# Nanobody design against YoeB

The target is the putative mRNA interferase YoeB from Cytophagales.

Target sequence: MKSQRSVKRDITFSLKALGDLQSWMTENPKIAQKIAEFAEECARTPFDGKGKPEPLKHGIYKTYWSRRLETGHRFIYKVDDSAVYIASCKGHYDDK

Starting nanobody, numbered sequentially along the chain: QVQLQESGGGLVQAGGSLRLSCAASGRTPRFHMTGWFRQAPGKEREFVTAILRIFGLTNYADSVKGRFTISRDNAKNTAYLQMNSLKPEDTAVYYCAGWGESERDDWGANEYWGQGTQVTVSS

Computed backbone of the complex, before any changes:
Amino acid sequence: MKSQRSVKRDITFSLKALGDLQSWMTENPKIAQKIAEFAEECARTPFDGKGKPEPLKHGIYKTYWSRRLETGHRFIYKVDDSAVYIASCKGHYDDK
Amino acid sequence: QVQLQESGGGLVQAGGSLRLSCAASGRTPRFHMTGWFRQAPGKEREFVTAILRIFGLTNYADSVKGRFTISRDNAKNTAYLQMNSLKPEDTAVYYCAGWGESERDDWGANEYWGQGTQVTVSS
Repeated sequence: MKSQRSVKRDITFSLKALGDLQSWMTENPKIAQKIAEFAEECARTPFDGKGKPEPLKHGIYKTYWSRRLETGHRFIYKVDDSAVYIASCKGHYDDK
Repeated sequence: QVQLQESGGGLVQAGGSLRLSCAASGRTPRFHMTGWFRQAPGKEREFVTAILRIFGLTNYADSVKGRFTISRDNAKNTAYLQMNSLKPEDTAVYYCAGWGESERDDWGANEYWGQGTQVTVSS
């Protein structure tokens, strides 16, 4: 079980992830809302919570984490003591 | 029960301005996102703009960029839409919407809509 501090990490979005989020605000507001919710939750409890957080072991996001947004879409992020770094909020990453 | 109520609509001449308000009443959840949509007669409802609580991030439909500005006053639990340089094509019923905390596995149950306010822009 990963132990979580109740700490306010900074939240950062890559340019790709920010564009994904803005696109969802227009295309499907429910998904945009969920991304914002996951970002705030990850700043407190990065490895536990909604969307079935799981570590990624293969490919370009090896060592990142994933949460489920919608069929075909994932919230991809990594974490250190300072911040949550959101890399992508659109599309599915096959970690096999 | 959460109630969203738009106000500030009306008749205005082209080139004019209006400010819409969206007030939430009752046991209002904290919204992660608040937005404005509009529907003209015989057309489907379209996105106008939204603001996220996180970073105050906004997005705008291309047709309103540079003319419309969304803002939010969290202390009053109110969202605003400032509409400048209005055109006849902006004539529509404007709806505000809010998206609260998601249900655990039910993505469709956490959105809230107002009844709409009419904006009419005469040439």

All structures and binding outcomes here are computed, and none has been measured.

1. R30G/H32R is predicted to stabilize the complex and becomes the current lead. In CDR1, His32 rested against the target's Gln33 and Glu37. Arginine keeps both, reaches Ala36, and forms salt bridges with Glu37 and Glu40. Matching this acidic helix face with a long cation probably explains the gain, since the nanobody's discarded Arg30 only grazed Glu40.

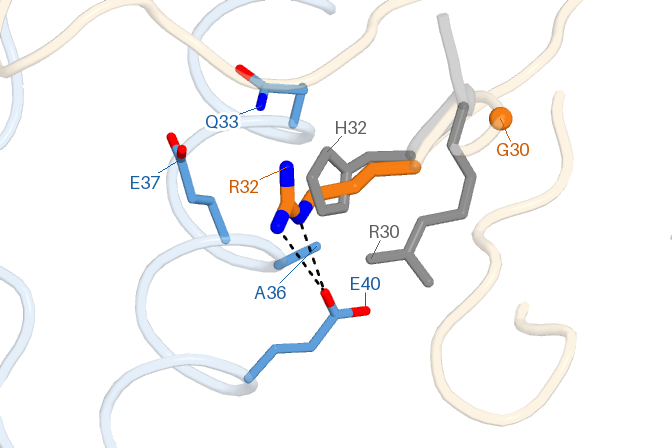
H32R and R30G near target Gln33, Ala36, Glu37 and Glu40, with old side chains gray, new ones orange and target residues blue. These views use one predicted model apiece and draw its polar contacts as dashes; some don't hold up in repeat predictions, and the text doesn't count them.

2. Predicted affinity increases with I54V/F55L/L57I/W107L, which takes over as lead. In CDR2, Leu55 keeps phenylalanine's contacts with target Ile11 and Phe13 and adds Ala36. Ile57 trades Gln22 and Met25 for Phe13, while Val54 moves from the target's strand to Glu40. Branched aliphatic side chains may fit this hydrophobic patch better. The gain comes despite the nanobody losing Arg53's salt bridge to Glu40 and, in CDR3, Trp107's contacts with Lys34, Leu69 and Glu70.

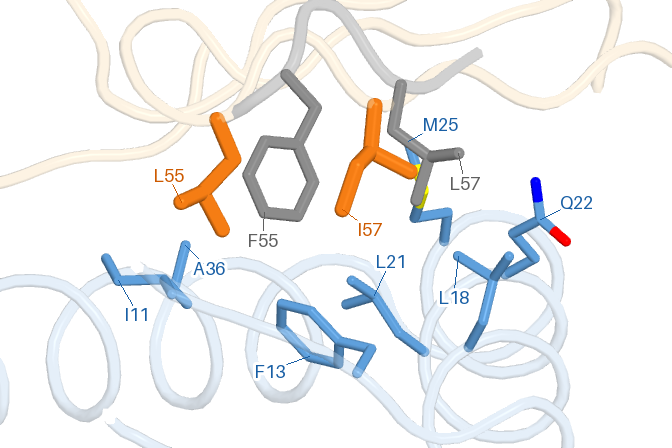
L57I and F55L beside target Ile11, Phe13, Leu18, Leu21, Gln22, Met25 and Ala36.

3. R32Y/M33L/L52H/L107G falls far behind in the prediction and is dropped. Tyr32 covers the same stretch of target helix as arginine, but replaces the salt bridges with a hydrogen bond to Glu40. Leu33 gives up target Ala32, and His52 loses Leu21, plausibly because a polar ring suits that nonpolar surface poorly. Position 107 has little contact before or after.

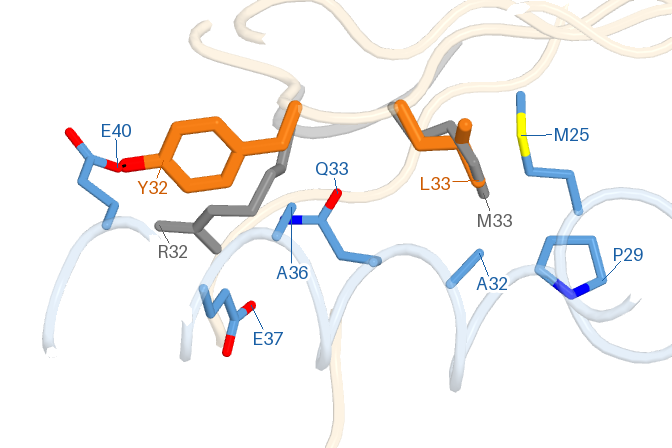
R32Y and M33L with target Met25, Pro29, Ala32, Gln33, Ala36, Glu37 and Glu40.

4. The calculation disfavors R32Y/M33L/L55I/I57L, so the lead stands. Tyr32 again lacks the salt bridges, and Leu33 retains only target Pro29. Ile55 holds Phe13 but loses Ile11 and Ala36, while Leu57 swings from Phe13 back toward Gln22 and Met25. Side-chain branching seems to matter in CDR2, though the CDR1 substitutions could also account for the decline.

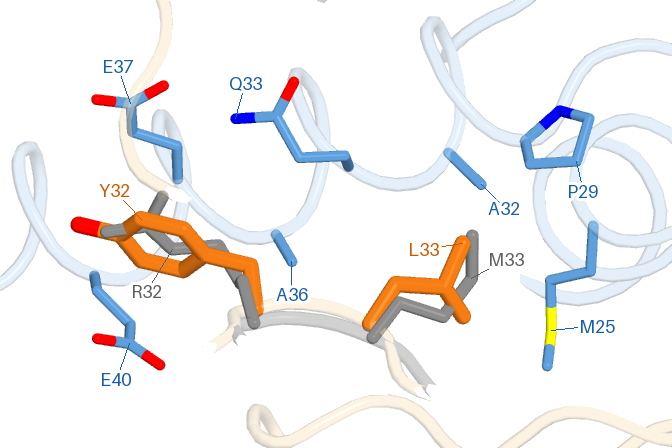
R32Y and M33L against the target surface from Met25 and Pro29 to Glu37 and Glu40.

5. R32K/I57L/N59T/A109G is predicted to diminish binding sharply and is rejected. Lys32 keeps the salt bridge to target Glu40 but leaves Ala36 and Glu37. At the end of CDR2, Asn59 donated a hydrogen bond to the target's Gln22 backbone and made another with Thr26; the shorter threonine makes neither. Leu57 again leaves Phe13, and Gly109 gives up alanine's contact with Lys30. Several losses probably add up.

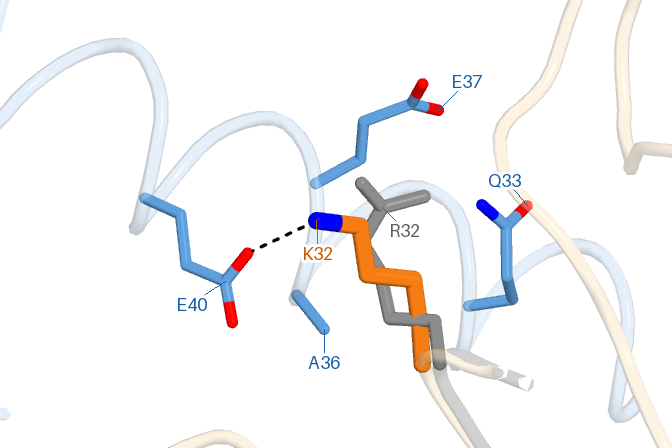
R32K near target Gln33, Ala36, Glu37 and Glu40.

6. With R32Q/A50S/I51K/I57L, predicted affinity decreases, and the lead is unchanged. Gln32 hydrogen-bonds to target Gln33 and Glu40 but has no charge to pair with the glutamates. Ser50 adds a hydrogen bond to the target's Met25 backbone, and position 51 stays marginal. Leu57 loses Phe13, and the nanobody's Leu55 slips off Ile11 and Ala36. The new polar contacts apparently do not repay the lost packing and charge pairing.

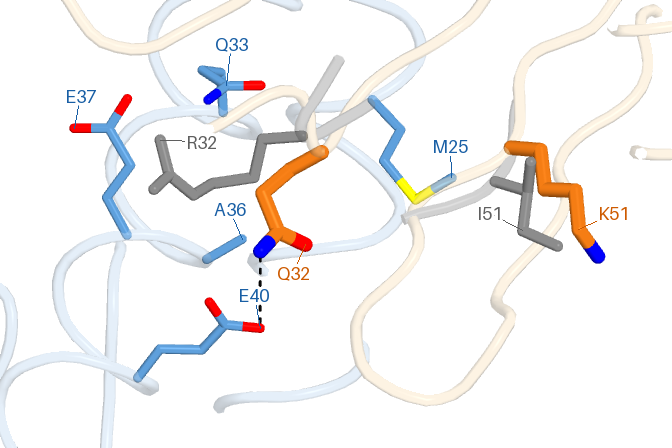
R32Q and I51K with target Met25, Gln33, Ala36, Glu37 and Glu40.

7. R32M/G100N/L107Y comes out about level in the prediction and is not adopted. Met32 lies along target Gln33, Ala36, Glu37 and Glu40 without salt bridges, and Asn100 only brushes Gln33. Tyr107 finds Gly51, Arg68 and Glu70, and the nanobody's Arg53 regains its salt bridge to Glu40. These gains may offset the missing charge, or a long flexible side chain may supply much of what position 32 needs.

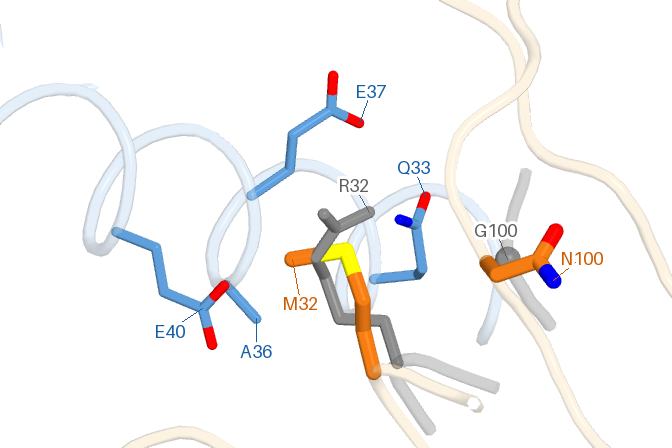
R32M and G100N beside target Gln33, Ala36, Glu37 and Glu40.

8. V54R/W99L is predicted to destabilize the complex greatly and is discarded. In CDR3, Trp99 spans target Pro29, Lys30 and Gln33, whereas leucine misses Gln33. Arg54 touches Glu40 as valine did, without forming a salt bridge. Losing the broad aromatic face is the likelier cause, although the two substitutions are not tested apart.

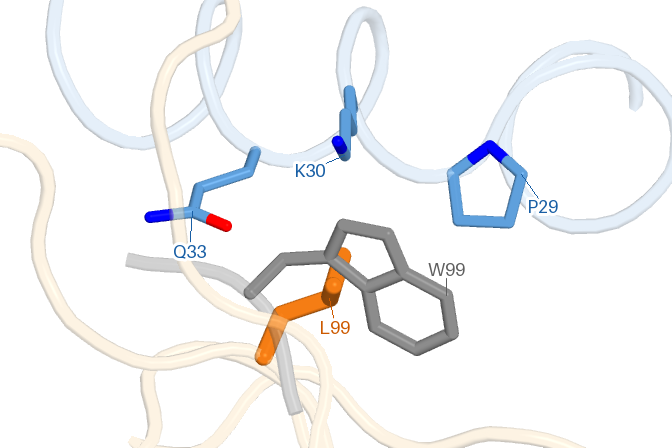
W99L next to target Pro29, Lys30 and Gln33.

9. F31V/M33L/G100A comes out ahead in the prediction and becomes the current lead. Position 31 has no lasting target contact either way, and Ala100, like glycine, only skims Gln33. Leu33 keeps Met25 and Pro29 while losing target Ala32. Nearby, the nanobody's Ala50 and Leu52 settle onto Met25, and Arg32 adds packing against Glu40. The benefit may be indirect, through better-seated loops. M33L also appeared in two losing candidates, so it cannot simply take the credit.

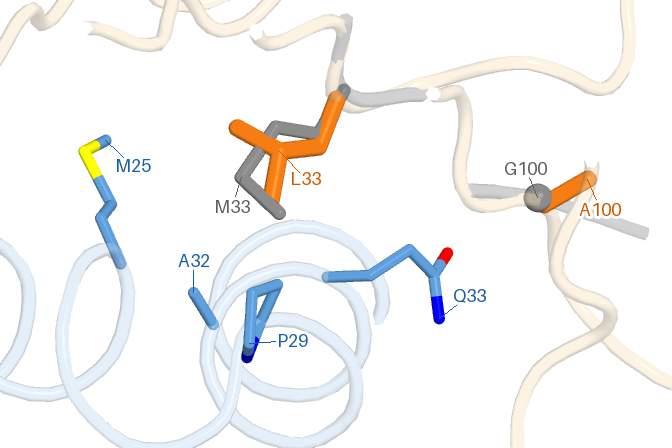
M33L and G100A with target Met25, Pro29, Ala32 and Gln33.

10. Predicted affinity decreases steeply with V31I/R32Y/D106P/E111A, which is set aside. The binding pose shifts, and Tyr32 ends up against target Pro29, Lys30 and Gln33, away from the acidic residues. Pro106 loses aspartate's contacts with Lys34, Lys50 and Gly51, Ala111 loses Lys30, and Ile31 stays out of contact. The nanobody's Phe47 and Ala50 also leave Met25, suggesting that the disruption spreads across the interface.

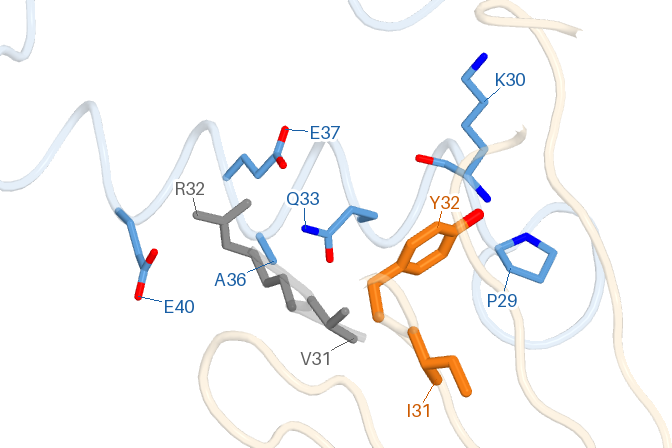
R32Y and V31I with target Pro29, Lys30, Gln33, Ala36, Glu37 and Glu40.

11. E101R/L107Q leaves predicted affinity essentially unchanged, and the lead stays. The nanobody's Glu101 pairs with target Lys50 while sitting close to the like-charged Glu37. Arginine reverses this, pairing with Glu37 and crowding Lys50, so either charge appears to buy an attraction at the price of a repulsion. Gln107 loses target Arg68, while the nanobody's Asp105 picks up a salt bridge to Lys50.

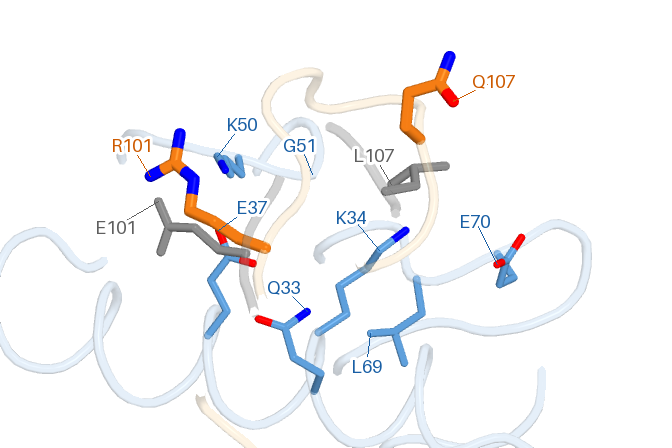
E101R and L107Q among target Gln33, Lys34, Glu37, Lys50, Gly51, Leu69 and Glu70.

12. R32H/S102D/D106Y is disfavored by the calculation and is not kept. Restoring histidine turns the salt bridge with target Glu40 into a hydrogen bond and loses Glu37. Tyr106 preserves the contacts with Lys34 and Lys50 but not the hydrogen bond to Gly51, and Asp102 finds no steady partner. The result fits the earlier preference for arginine over histidine, though CDR3 may contribute.

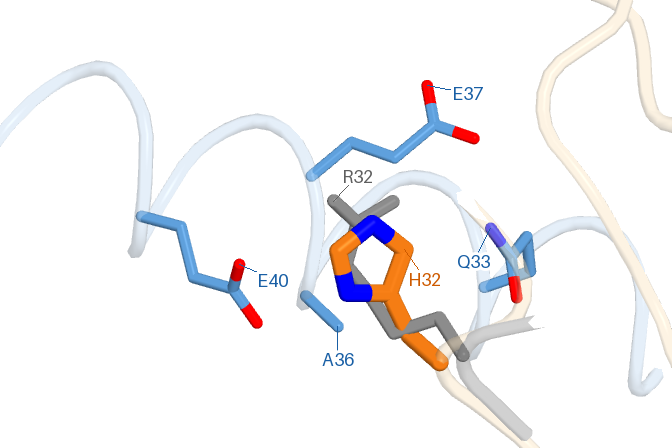
R32H beside target Gln33, Ala36, Glu37 and Glu40.

13. L33F/L55W/I57P/G108V is predicted to destabilize the complex severely and is abandoned. No reliable pose emerges, so the new contacts are unknown. In the lead, Leu33, Leu55 and Ile57 cover the hydrophobic patch, and Gly108 makes a backbone hydrogen bond to target Lys34. Large rings may overfill the patch, while proline and valine may distort their loops.

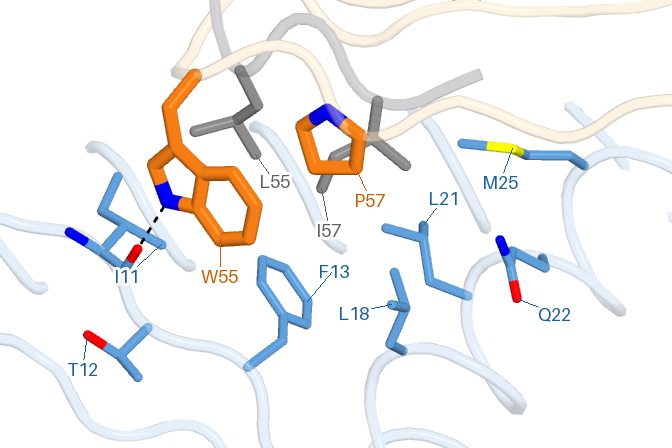
L55W and I57P with target Ile11, Thr12, Phe13, Leu18, Leu21, Gln22 and Met25.

14. W99T/A100N lands far behind the lead in the prediction and goes no further. Thr99 touches target Pro29 and hydrogen-bonds to Gln33 but loses Lys30, and the nanobody's Arg32 loses packing against Ala36 and Glu40. Asn100 remains peripheral and was tolerated in candidate 7, which points to removal of the tryptophan as the main cost.

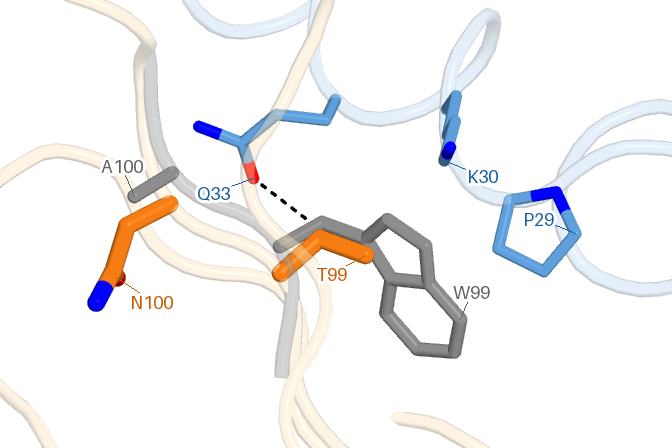
W99T and A100N near target Pro29, Lys30 and Gln33.

15. L33I/S102D/D106P/L107D is predicted to diminish binding, leaving the lead in place. Ile33 keeps target Met25 and Pro29 and adds Gln33, but the nanobody's Ala50, Leu52 and Ile57 all lose Met25. Pro106 drops the hydrogen bond to Gly51, Asp107 leaves Arg68, and neither new aspartate forms a salt bridge. Looser packing around Met25 is a plausible cause.

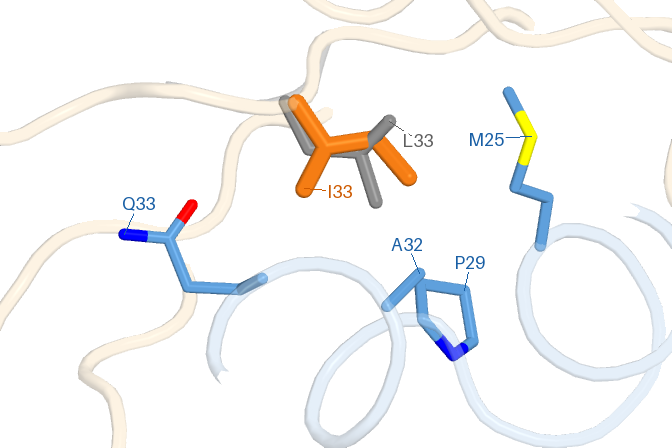
L33I with target Met25, Pro29, Ala32 and Gln33.

16. The calculation rates W99F/E103P about equal to the lead, which is retained. Phe99 covers target Pro29, Lys30 and Gln33 just as tryptophan does, and position 103 stays clear of the target. The nanobody's Phe37 also gains Pro29, and its Glu111 forms a salt bridge with Lys30. Compared with leucine and threonine, this suggests that position 99 needs an aromatic ring, though not specifically an indole.

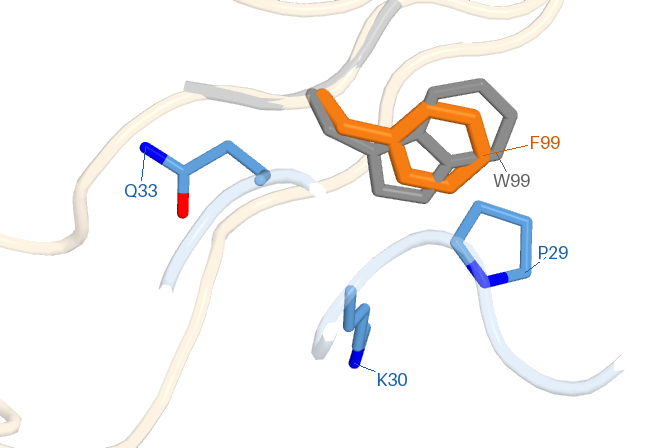
W99F against target Pro29, Lys30 and Gln33.

17. T34M/V54I/E111A makes no real difference to predicted affinity and is not carried forward. The nanobody's position 34 stays out of contact, and Ile54 meets target Glu40 as valine does. Ala111 loses Lys30, and the nanobody's Glu101 loses its salt bridge to Lys50, while CDR1 gains backbone hydrogen bonds to Gln33. These changes either balance or matter little.

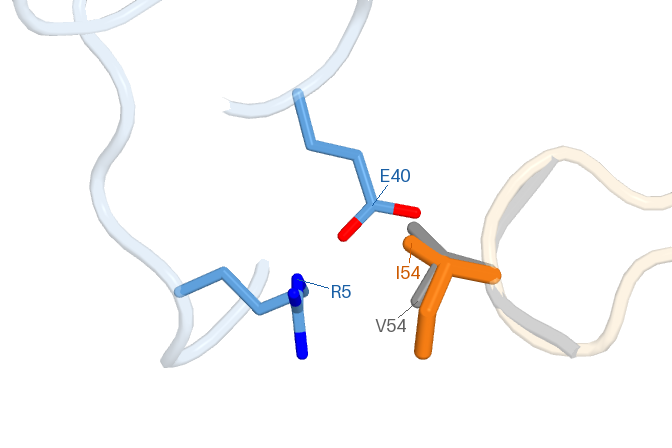
V54I with target Arg5 and Glu40.

18. Predicted affinity decreases drastically with R32K/L33Y/L55I/G108D, and the lead holds. The nanobody shifts pose: Lys32, Ile55 and Asp108 have no steady contacts, and Tyr33 only brushes target Tyr93, having left Met25 and Pro29. As in candidate 13, a ring at position 33 and a side chain in place of Gly108 accompany loss of the original pose, but neither is isolated.

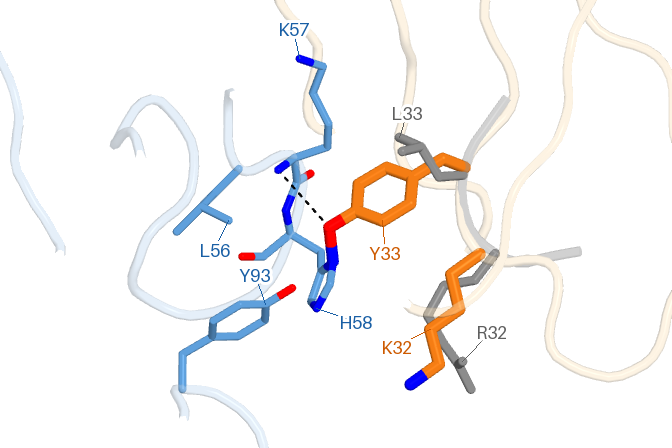
L33Y and R32K, with the old binder laid onto the new pose, near target Leu56, Lys57, His58 and Tyr93.

The best design is candidate 9, which carries R30G/F31V/H32R/M33L/I54V/F55L/L57I/G100A/W107L. It comes out far ahead of the starting nanobody in the prediction, with a confidently modelled interface.

Final sequence: QVQLQESGGGLVQAGGSLRLSCAASGRTPGVRLTGWFRQAPGKEREFVTAILRVLGITNYADSVKGRFTISRDNAKNTAYLQMNSLKPEDTAVYYCAGWAESERDDLGANEYWGQGTQVTVSS

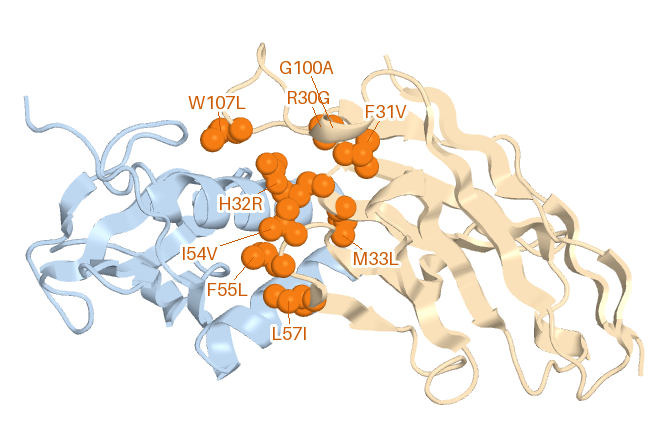
The whole final complex, with the target pale blue, the nanobody pale orange and side chains that differ from the start as orange spheres.

The predictions favor a binder that covers the target's hydrophobic patch at Ile11, Phe13, Leu18, Leu21, Met25 and Pro29 with mostly aliphatic side chains. Here these are Leu33, Ala50, Leu52, Leu55 and Ile57, supported by framework Phe47. Beside them, the nanobody's Thr58 and Asn59 supply hydrogen bonds to Gln22 and Thr26.

Along the helix bearing target Gln33, Ala36, Glu37 and Glu40, the calculation prefers arginine at binder position 32, combining extended packing with a salt bridge to Glu40. Methionine is the only replacement found in a candidate that keeps pace. Binder position 99 is best served by tryptophan or phenylalanine over Pro29, Lys30 and Gln33. The nanobody's Asp106 and Gly108, which hold Lys34 through their backbones, are worth retaining, while positions 101, 103, 107 and 111 appear more permissive.

The predictions argue against smaller nonaromatic residues at 99, a shorter side chain at 59, a polar one at 52, bulky rings at 33 or 55, and leucine or proline at 57. Because every candidate combines substitutions, these preferences are inferences, best supported at positions 32 and 99.